User: The target is a bacterial nitroreductase family deazaflavin-dependent oxidoreductase.

Target sequence: MNFASRETVADERVLYLTTTGRRTGLPREIEIWFAVWCERLYLFAETGEAANWVKNIRRNPRVSIRIGGWRVDATARVLDRHNDRKLWDQVAEIAIRKYGWGDGLPVEITPLSSCAPHCHSSIERGAGH

Starting binder: SEEVERLKEEIRSKGLLSMDLDEEDGSWSIFVMYKKDGDIKFVYVPGASSEAEILRRAIEELQ

The predicted pose of the binder on its target:
Amino acid sequence: MNFASRETVADERVLYLTTTGRRTGLPREIEIWFAVWCERLYLFAETGEAANWVKNIRRNPRVSIRIGGWRVDATARVLDRHNDRKLWDQVAEIAIRKYGWGDGLPVEITPLSSCAPHCHSSIERGAGH
Amino acid sequence: SEEVERLKEEIRSKGLLSMDLDEEDGSWSIFVMYKKDGDIKFVYVPGASSEAEILRRAIEELQ
């Protein structure tokens, strides 16, 4: 599934994220609001690094999501305020627009089956038009 | 369980934006973010021995 090909996914209020419990190995599901940008989803941890789902992702970045009736296997990446500054500010602005609040530690969700995105910001400008 | 799902649905009826329900070493905690009357609100409840109990405590805090 390619998130960009499902534009109505952006109108969903929440998604369901499943991470692997870092101590138990058991699936842990949360219900959470999100932003969509550049064929990826962005989740926000209100408690930052203290959130157990963030700790789980740092141990095992393979996750799955349920959104709009779809179930997708993905990888998760916790953004770094310094190294990902432009992306951080951009996805926070999208979240503010959608929910009226965009504070929190952003986590990028990329479907395992997706191709590299071709955004106008061109994270991969030299890689493939 | 059916009880846990019913409790989650009750929380969802309160304008839920995020429900971070977690367990560590047999201790359950929950963080809830929701919207009420245009305001963003937060609840954090630590330290219950079961999933159903932490959900019941969260519901009491939302009210």

Model: Nothing here is measured in a lab: structures are predicted, and each effect is judged from the modelled interface.

User: What happens with binder Asp20 to Lys, Glu24 to Arg and Asp25 to Ser?

Model: Asp20 rests against target Ile30, while Glu24 and Asp25 form salt bridges with target Arg23. The mutant is predicted to destabilize the complex severely, so the starting binder remains the reference. No reliable pose emerges, but making an acidic patch positive beside an arginine plausibly causes repulsion.

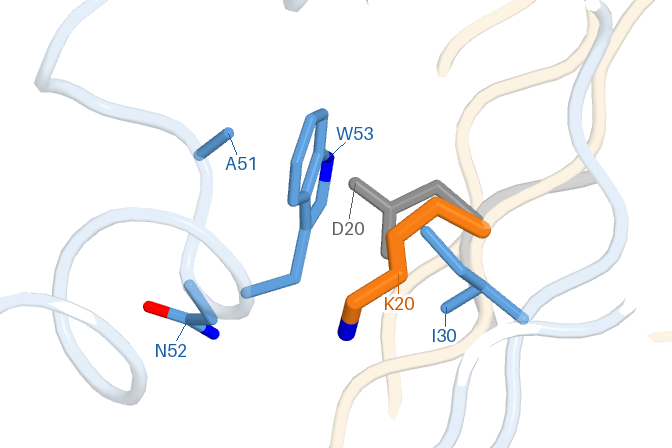
Binder Asp20 to Lys on the reference pose near target Ile30 and Asn52, with the old side chain gray, the new orange and target residues blue. Throughout, dashed lines are the polar contacts of just the one model drawn; the text goes by what most predictions agree on, which may be fewer bonds.

User: What about Leu17 to Ile, Asp20 to Tyr and Phe31 to Ala?

Model: Leu17 pairs backbones with target Trp33 and touches target Tyr99; Asp20 meets target Ile30, and Phe31 target Glu46. This is expected to be a much weaker binder. Its placement is uncertain, though removing the Phe31 ring may leave a gap.

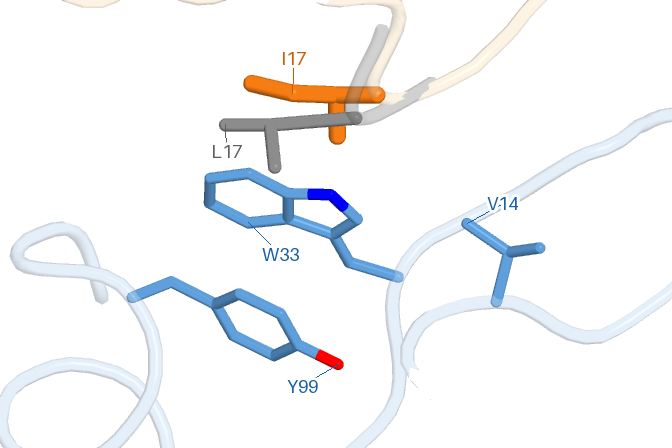
Binder Leu17 to Ile beside target Val14, Trp33 and Tyr99.

User: And Leu16 to Arg, Asp25 to Trp and Met33 to Lys?

Model: On the target, Leu16 contacts Arg13 and Glu31, Asp25 pairs with Arg23, and Met33 lies against Trp33, Glu46 and Trp101. These substitutions are predicted to be damaging. There is no dependable pose, but lysine's charge may be poorly solvated between the tryptophans.

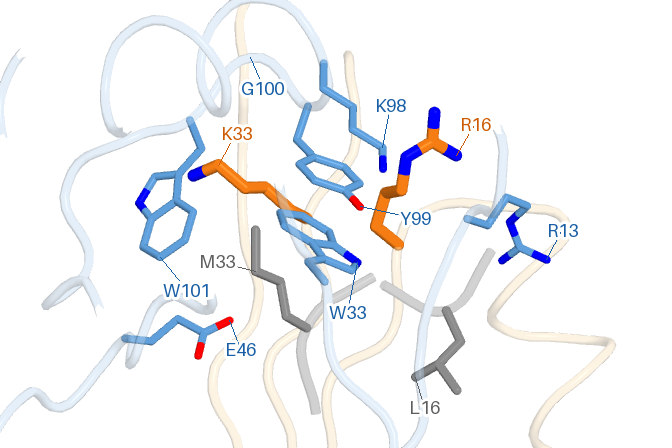
Binder Leu16 to Arg and Met33 to Lys near target Arg13, Trp33 and Trp101.

User: How do Arg12 to Glu, Leu17 to Lys and Asp20 to Tyr fare?

Model: Arg12 forms a salt bridge with target Glu31, Leu17 touches target Trp33 and Tyr99, and Asp20 target Ile30. Strong destabilization is predicted, with no clear docking. Facing Glu31 with another acid could contribute.

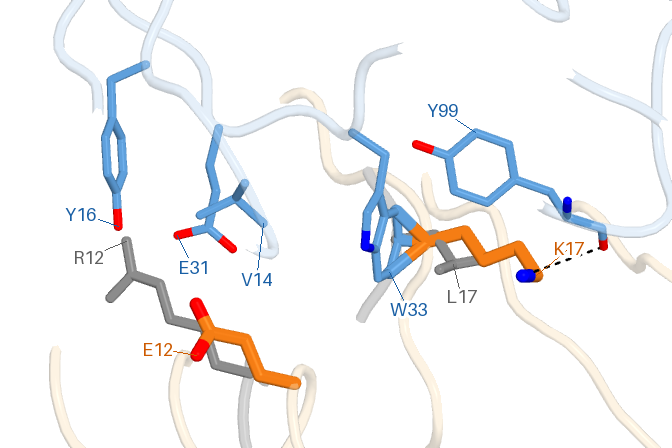
Binder Leu17 to Lys and Arg12 to Glu near target Glu31, Trp33 and Tyr99.

User: What of Arg12 to Lys, Asp25 to Trp and Phe31 to Lys?

Model: Arg12 and Asp25 pair with target Glu31 and Arg23, and Phe31 leans on target Glu46. The mutant is predicted to be very damaging, and its contacts are unresolved. Position 12 keeps its charge, so losing the acid or the ring may matter more.

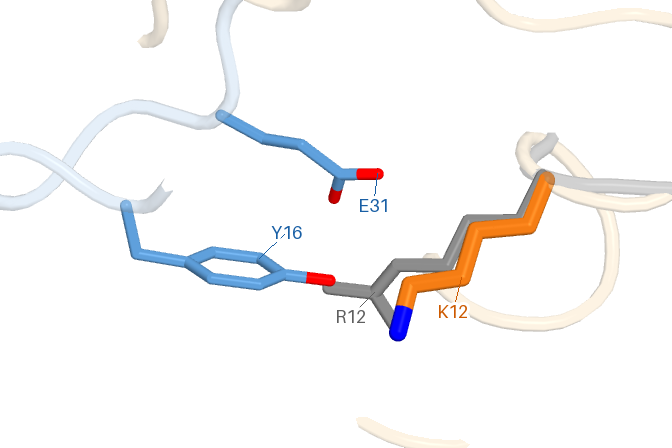
Binder Arg12 to Lys on the reference pose, beside target Tyr16 and Glu31.

User: And Leu17 to Phe, Asp22 to Glu and Glu23 to Phe?

Model: Leu17 sits against target Trp33 and Tyr99, Asp22 hydrogen bonds to target Asn52, and Glu23 pairs with target Arg28. A weaker binder is expected. The pose is uncertain, but phenylalanine cannot replace Glu23's salt bridge, a likely cost.

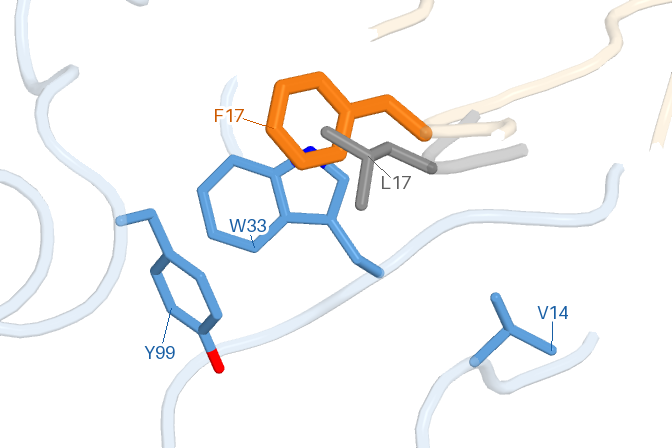
Binder Leu17 to Phe beside target Val14, Trp33 and Tyr99.

User: What about Leu16 to Tyr, Leu21 to Phe and Lys36 to Arg?

Model: Leu16 touches target Glu31 and bonds through its backbone to target Arg13. Leu21 only grazes target Glu29 and Ile30, and Lys36 has no consistent partner. The mutant is predicted to stabilize the complex and becomes the reference.

Binder Tyr16 hydrogen bonds to Arg13 and nestles against it and target Trp33 and Tyr99, while Phe21 meets target Arg28. Binder Gly15 gains a backbone bond to Arg13, and Leu17 trades Trp33 for Glu31. Aromatic rings suit arginine's flat charged group, which may explain the gain, though no substitution is isolated.

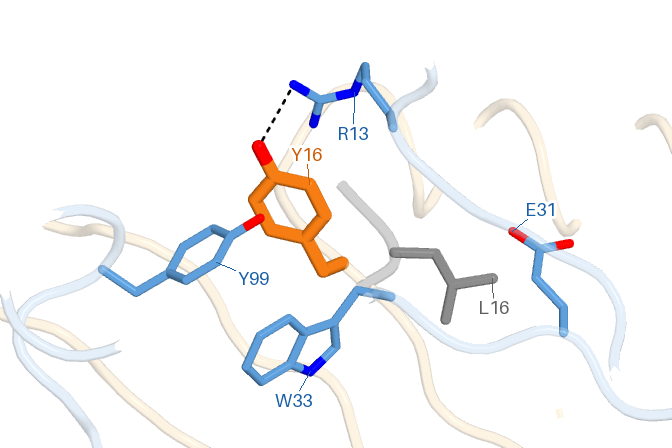
Binder Leu16 to Tyr among target Arg13, Glu31, Trp33 and Tyr99.

User: How about Ser18 to Tyr, Met19 to Ile and Asp22 to Arg?

Model: Ser18 touches target Ile32, Met19 pairs backbones with target Glu31, and Asp22 meets target Asn52. This is expected to be a far weaker binder, with no trustworthy pose. Tyrosine may crowd the strand, and the target's arginine-rich loop may repel another arginine.

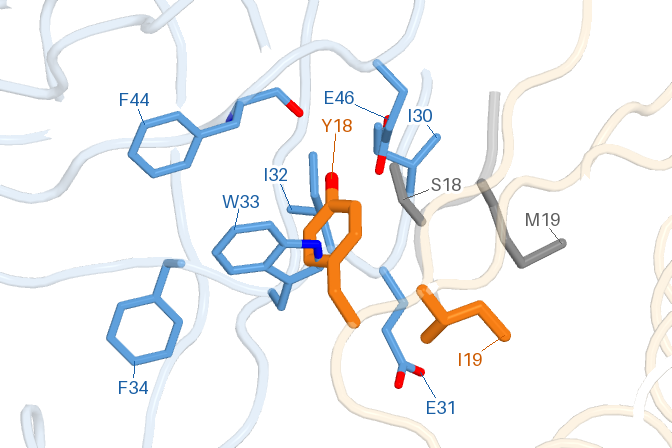
Binder Ser18 to Tyr and Met19 to Ile on the reference pose, near target Glu31 and Ile32.

User: And Met19 to Glu, Asp20 to Leu and Phe21 to His?

Model: Met19 bonds to the backbone of target Glu31, Asp20 to those of target Asn52 and Trp53, and Phe21 lies against target Arg28. The combination is predicted to be damaging. The binder shifts: Leu20 takes over the Glu31 pairing, His21 meets target Ile30, and Glu19 approaches target Glu46. Those like charges and the lost Asp20 bonds probably contribute.

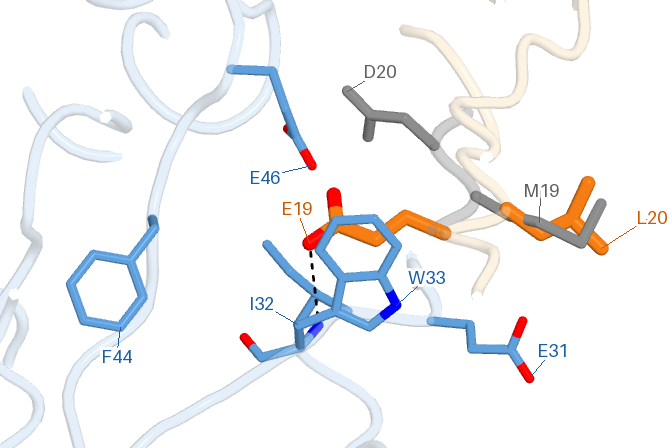
Binder Met19 to Glu and Asp20 to Leu near target Glu31 and Glu46, with the reference laid onto the new pose.

User: What do Leu17 to Ile, Met19 to Ile and Asp22 to Glu do?

Model: Leu17 and Met19 contact target Glu31, and Asp22 target Asn52. The substitutions are predicted to destabilize the complex greatly. No reliable contacts are available to explain why such conservative changes cost so much.

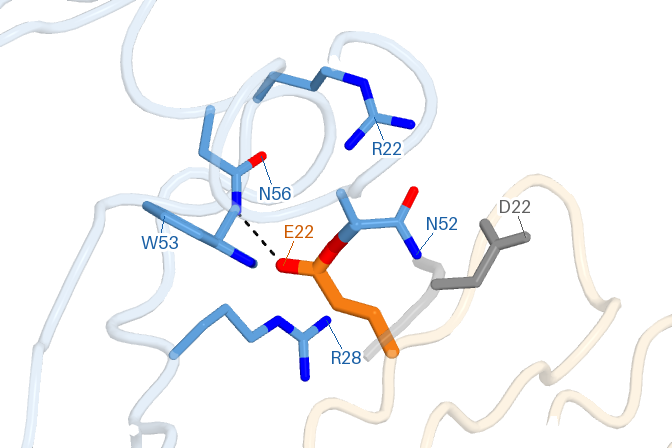
Binder Asp22 to Glu near target Arg22, Arg28 and Asn52.

User: And Leu17 to Gln, Asp20 to Tyr and Phe31 to Leu?

Model: On the target, Leu17 touches Glu31, Asp20 bonds to the Asn52 and Trp53 backbone, and Phe31 covers Glu46 and Thr47. A much weaker binder is expected. Its placement is unclear, but tyrosine probably cannot reproduce the small acid's hydrogen bonds.

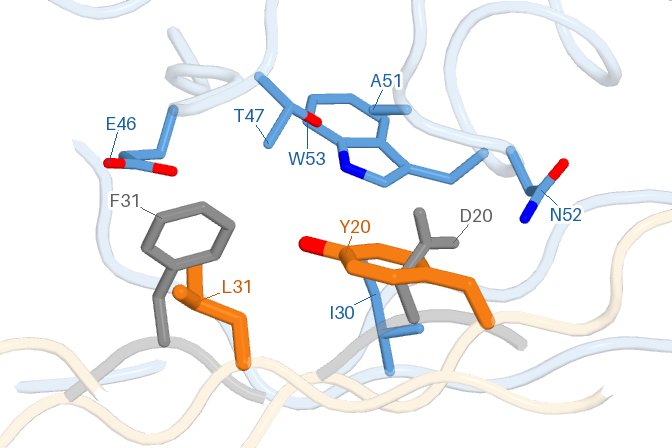
Binder Asp20 to Tyr and Phe31 to Leu near target Glu46, Thr47, Asn52 and Trp53.

User: What about Phe21 to Ile, Trp28 to Phe and Ile40 to Lys?

Model: Phe21 meets target Arg28, Trp28 brushes target Glu29, and Ile40 touches target Gly100. The mutant is predicted to be highly damaging and finds no convincing pose. Losing the ring beside Arg28 may hurt, as may a charge at position 40.

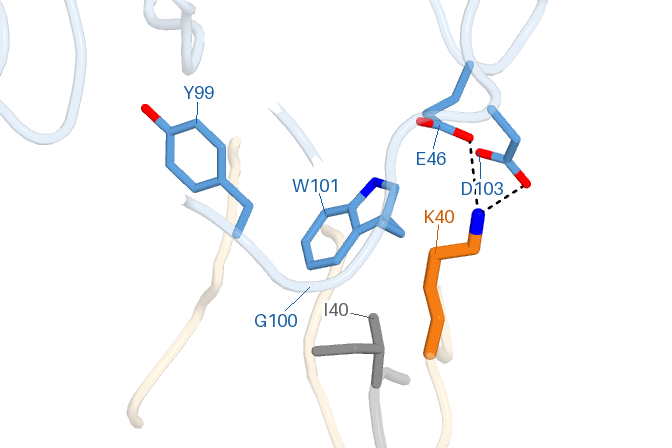
Binder Ile40 to Lys near target Gly100 and Trp101.

User: How do Met19 to Val, Asp22 to Asn and Val43 to Ile fare?

Model: Met19 pairs backbones with target Glu31, Asp22 touches target Asn52, and Val43 makes no lasting target contact. This is expected to be a much stronger binder, and it becomes the reference.

Asn22 keeps the Asn52 contact and hydrogen bonds to target Arg22. Val19 merely skims target Ile30, while binder Ser18 now bonds to the Glu31 backbone. Ile43 still has no steady partner. The new hydrogen bonds may help, as may better packing within the binder, but the three effects cannot be separated.

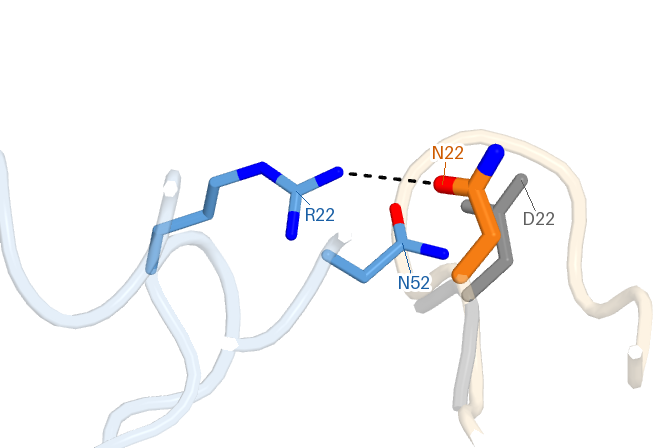
Binder Asp22 to Asn beside target Arg22 and Asn52.

User: And Arg12 to Ile, Phe21 to His and Glu23 to Asp?

Model: Arg12 pairs with target Glu31, and Phe21 touches target Arg28. Glu23 bridges to Arg28 and bonds to the target backbone from Arg22 through Thr24. The mutant is predicted to destabilize the complex. His21 and Asp23 keep most of those contacts, Ile12 meets target Arg13, and binder Lys8 takes over the Glu31 salt bridge. Ser18 loses its bond to Glu31, but the contacts offer no clear explanation.

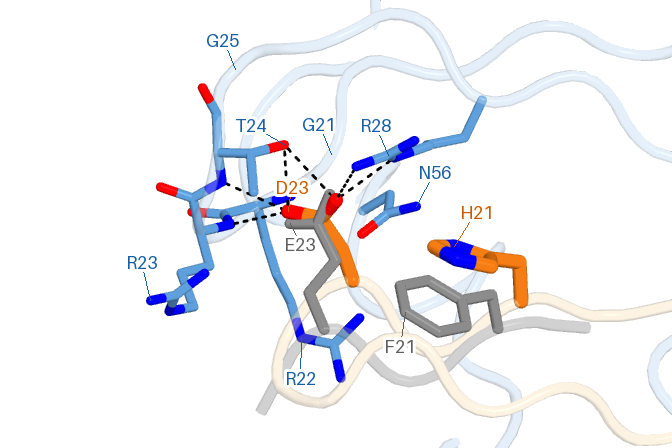
Binder Glu23 to Asp and Phe21 to His near target Arg22, Arg23, Thr24 and Arg28.

User: What of Tyr16 to Gln, Ser18 to Lys and Asn22 to Thr?

Model: Binder Tyr16 touches target Arg13, Val14, Trp33 and Tyr99, while Ser18 and Asn22 bond to target Glu31 and Arg22. Heavy damage is predicted. Gln16 contacts only Trp33, Lys18 forms a salt bridge with target Glu46, and Thr22 bonds to target Asn52. The new polar contacts apparently cannot make up for the ring's packing and the earlier bonds.

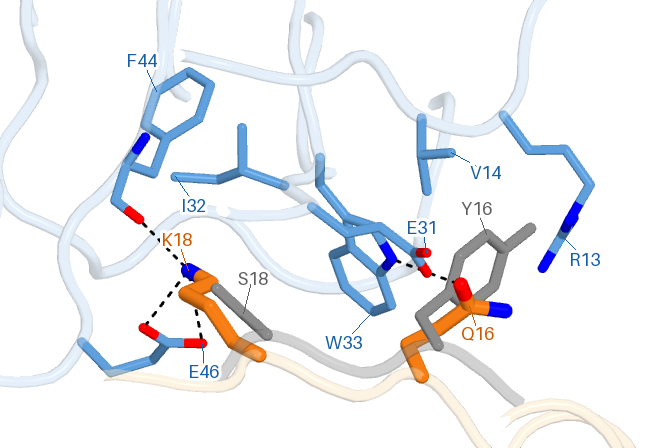
Binder Ser18 to Lys and Tyr16 to Gln near target Arg13, Trp33 and Glu46.

User: How about Arg12 to Met, Glu24 to Ser and Phe31 to Leu?

Model: Arg12 pairs with target Glu31, Glu24 with target Arg22 and Arg23, and Phe31 rests on target Glu46 and Thr47. The mutant is expected to bind far more weakly. Its pose is unresolved, though removing charge partners at two sites is a plausible cause.

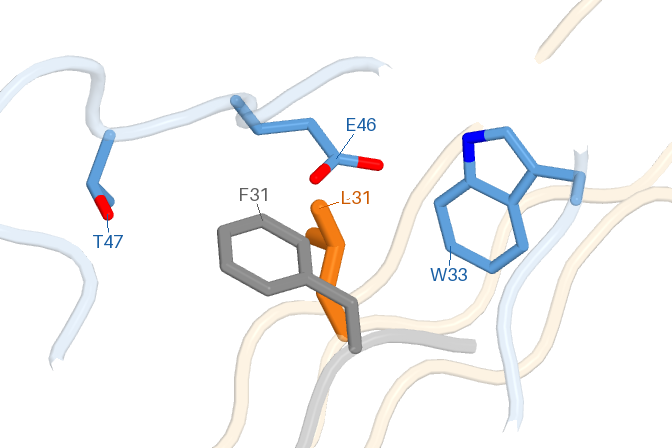
Binder Phe31 to Leu on the reference pose, beside target Trp33, Glu46 and Thr47.

User: And Arg12 to Ile, Leu17 to Tyr and Met33 to Ile?

Model: Arg12 and Leu17 contact target Glu31, and Met33 lies among target Trp33, Tyr99 and Trp101. A large destabilization is predicted. Ile12 meets target Arg13 and Tyr17 bonds to Glu31, but Ile33 misses Tyr99, and binder Gly15 and Ser18 lose hydrogen bonds. These losses may together loosen the fit.

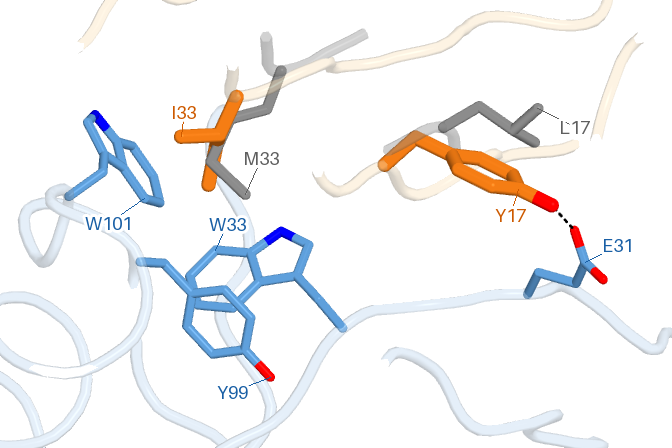
Binder Met33 to Ile and Leu17 to Tyr near target Glu31, Trp33, Tyr99 and Trp101.

User: What happens with Asn22 to Leu, Met33 to Tyr and Phe42 to Lys?

Model: Asn22 bonds to target Arg22, Met33 sits in the target's aromatic cluster, and Phe42 touches target Glu46 and Trp101. The set is predicted to be severely damaging, with no credible docking. Leucine's side chain cannot hydrogen bond, and added bulk and charge may disrupt packing at Trp101.

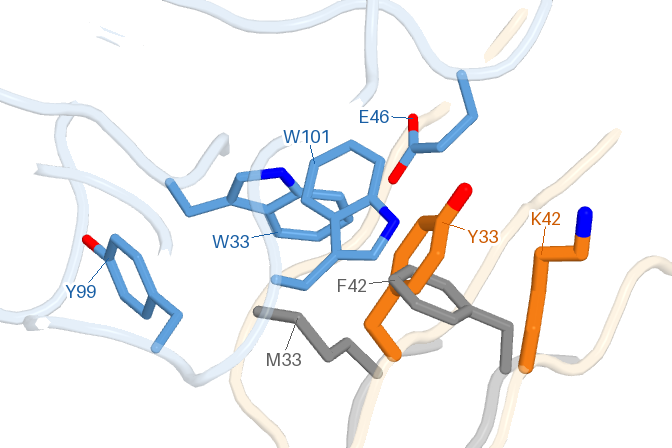
Binder Met33 to Tyr and Phe42 to Lys on the reference pose, near target Trp33 and Trp101.

User: And Glu23 to Gln, Glu24 to Gln and Phe31 to Trp?

Model: The glutamates pair with target Arg22, Arg23 and Arg28, and Phe31 covers target Glu46 and Thr47. A far weaker binder is expected. The new contacts are uncertain, but neutral amides cannot form salt bridges, and tryptophan may be too large.

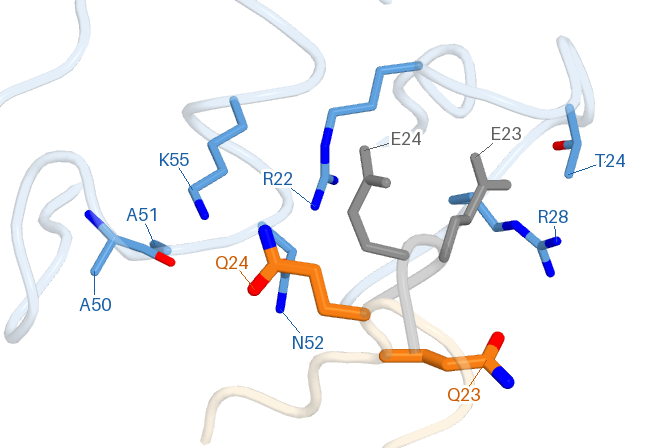
Binder Glu23 to Gln and Glu24 to Gln on the reference pose, near target Arg22, Thr24 and Arg28.

User: Which design is best overall?

Model: It carries Leu16 to Tyr, Leu21 to Phe and Lys36 to Arg, together with Met19 to Val, Asp22 to Asn and Val43 to Ile. Its interface is confidently modelled, and it is expected to be a much stronger binder than the start.

Final binder: SEEVERLKEEIRSKGYLSVDFNEEDGSWSIFVMYKRDGDIKFIYVPGASSEAEILRRAIEELQ

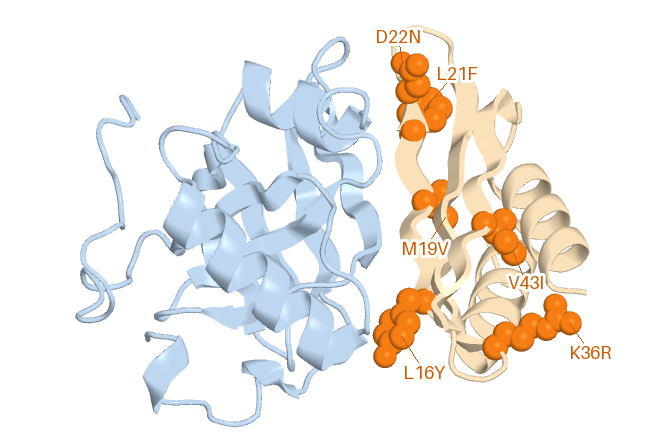
The whole final complex, with the target pale blue, the binder pale orange and substituted side chains as orange spheres.

User: What does this target want from a binder?

Model: The predictions favor acids at binder positions 23 and 24, facing target Arg22, Arg23 and Arg28. Along the adjoining strand they favor rings, Tyr16 against target Arg13 and Phe21 against target Arg28, and small hydrogen-bonding side chains: Ser18, Asp20 and Asn22. Hydrophobic Phe31, Met33, Ile40 and Phe42 cover the target surface around Trp33, Glu46 and Trp101, while Arg12 and Leu17 meet target Glu31.

They disfavor neutralizing or reversing the binder's acidic loop, putting lysine in its hydrophobic patch, enlarging positions 18 or 20, and replacing Leu17 or Phe31. Because the substitutions always come in groups, each preference at a single position remains an inference.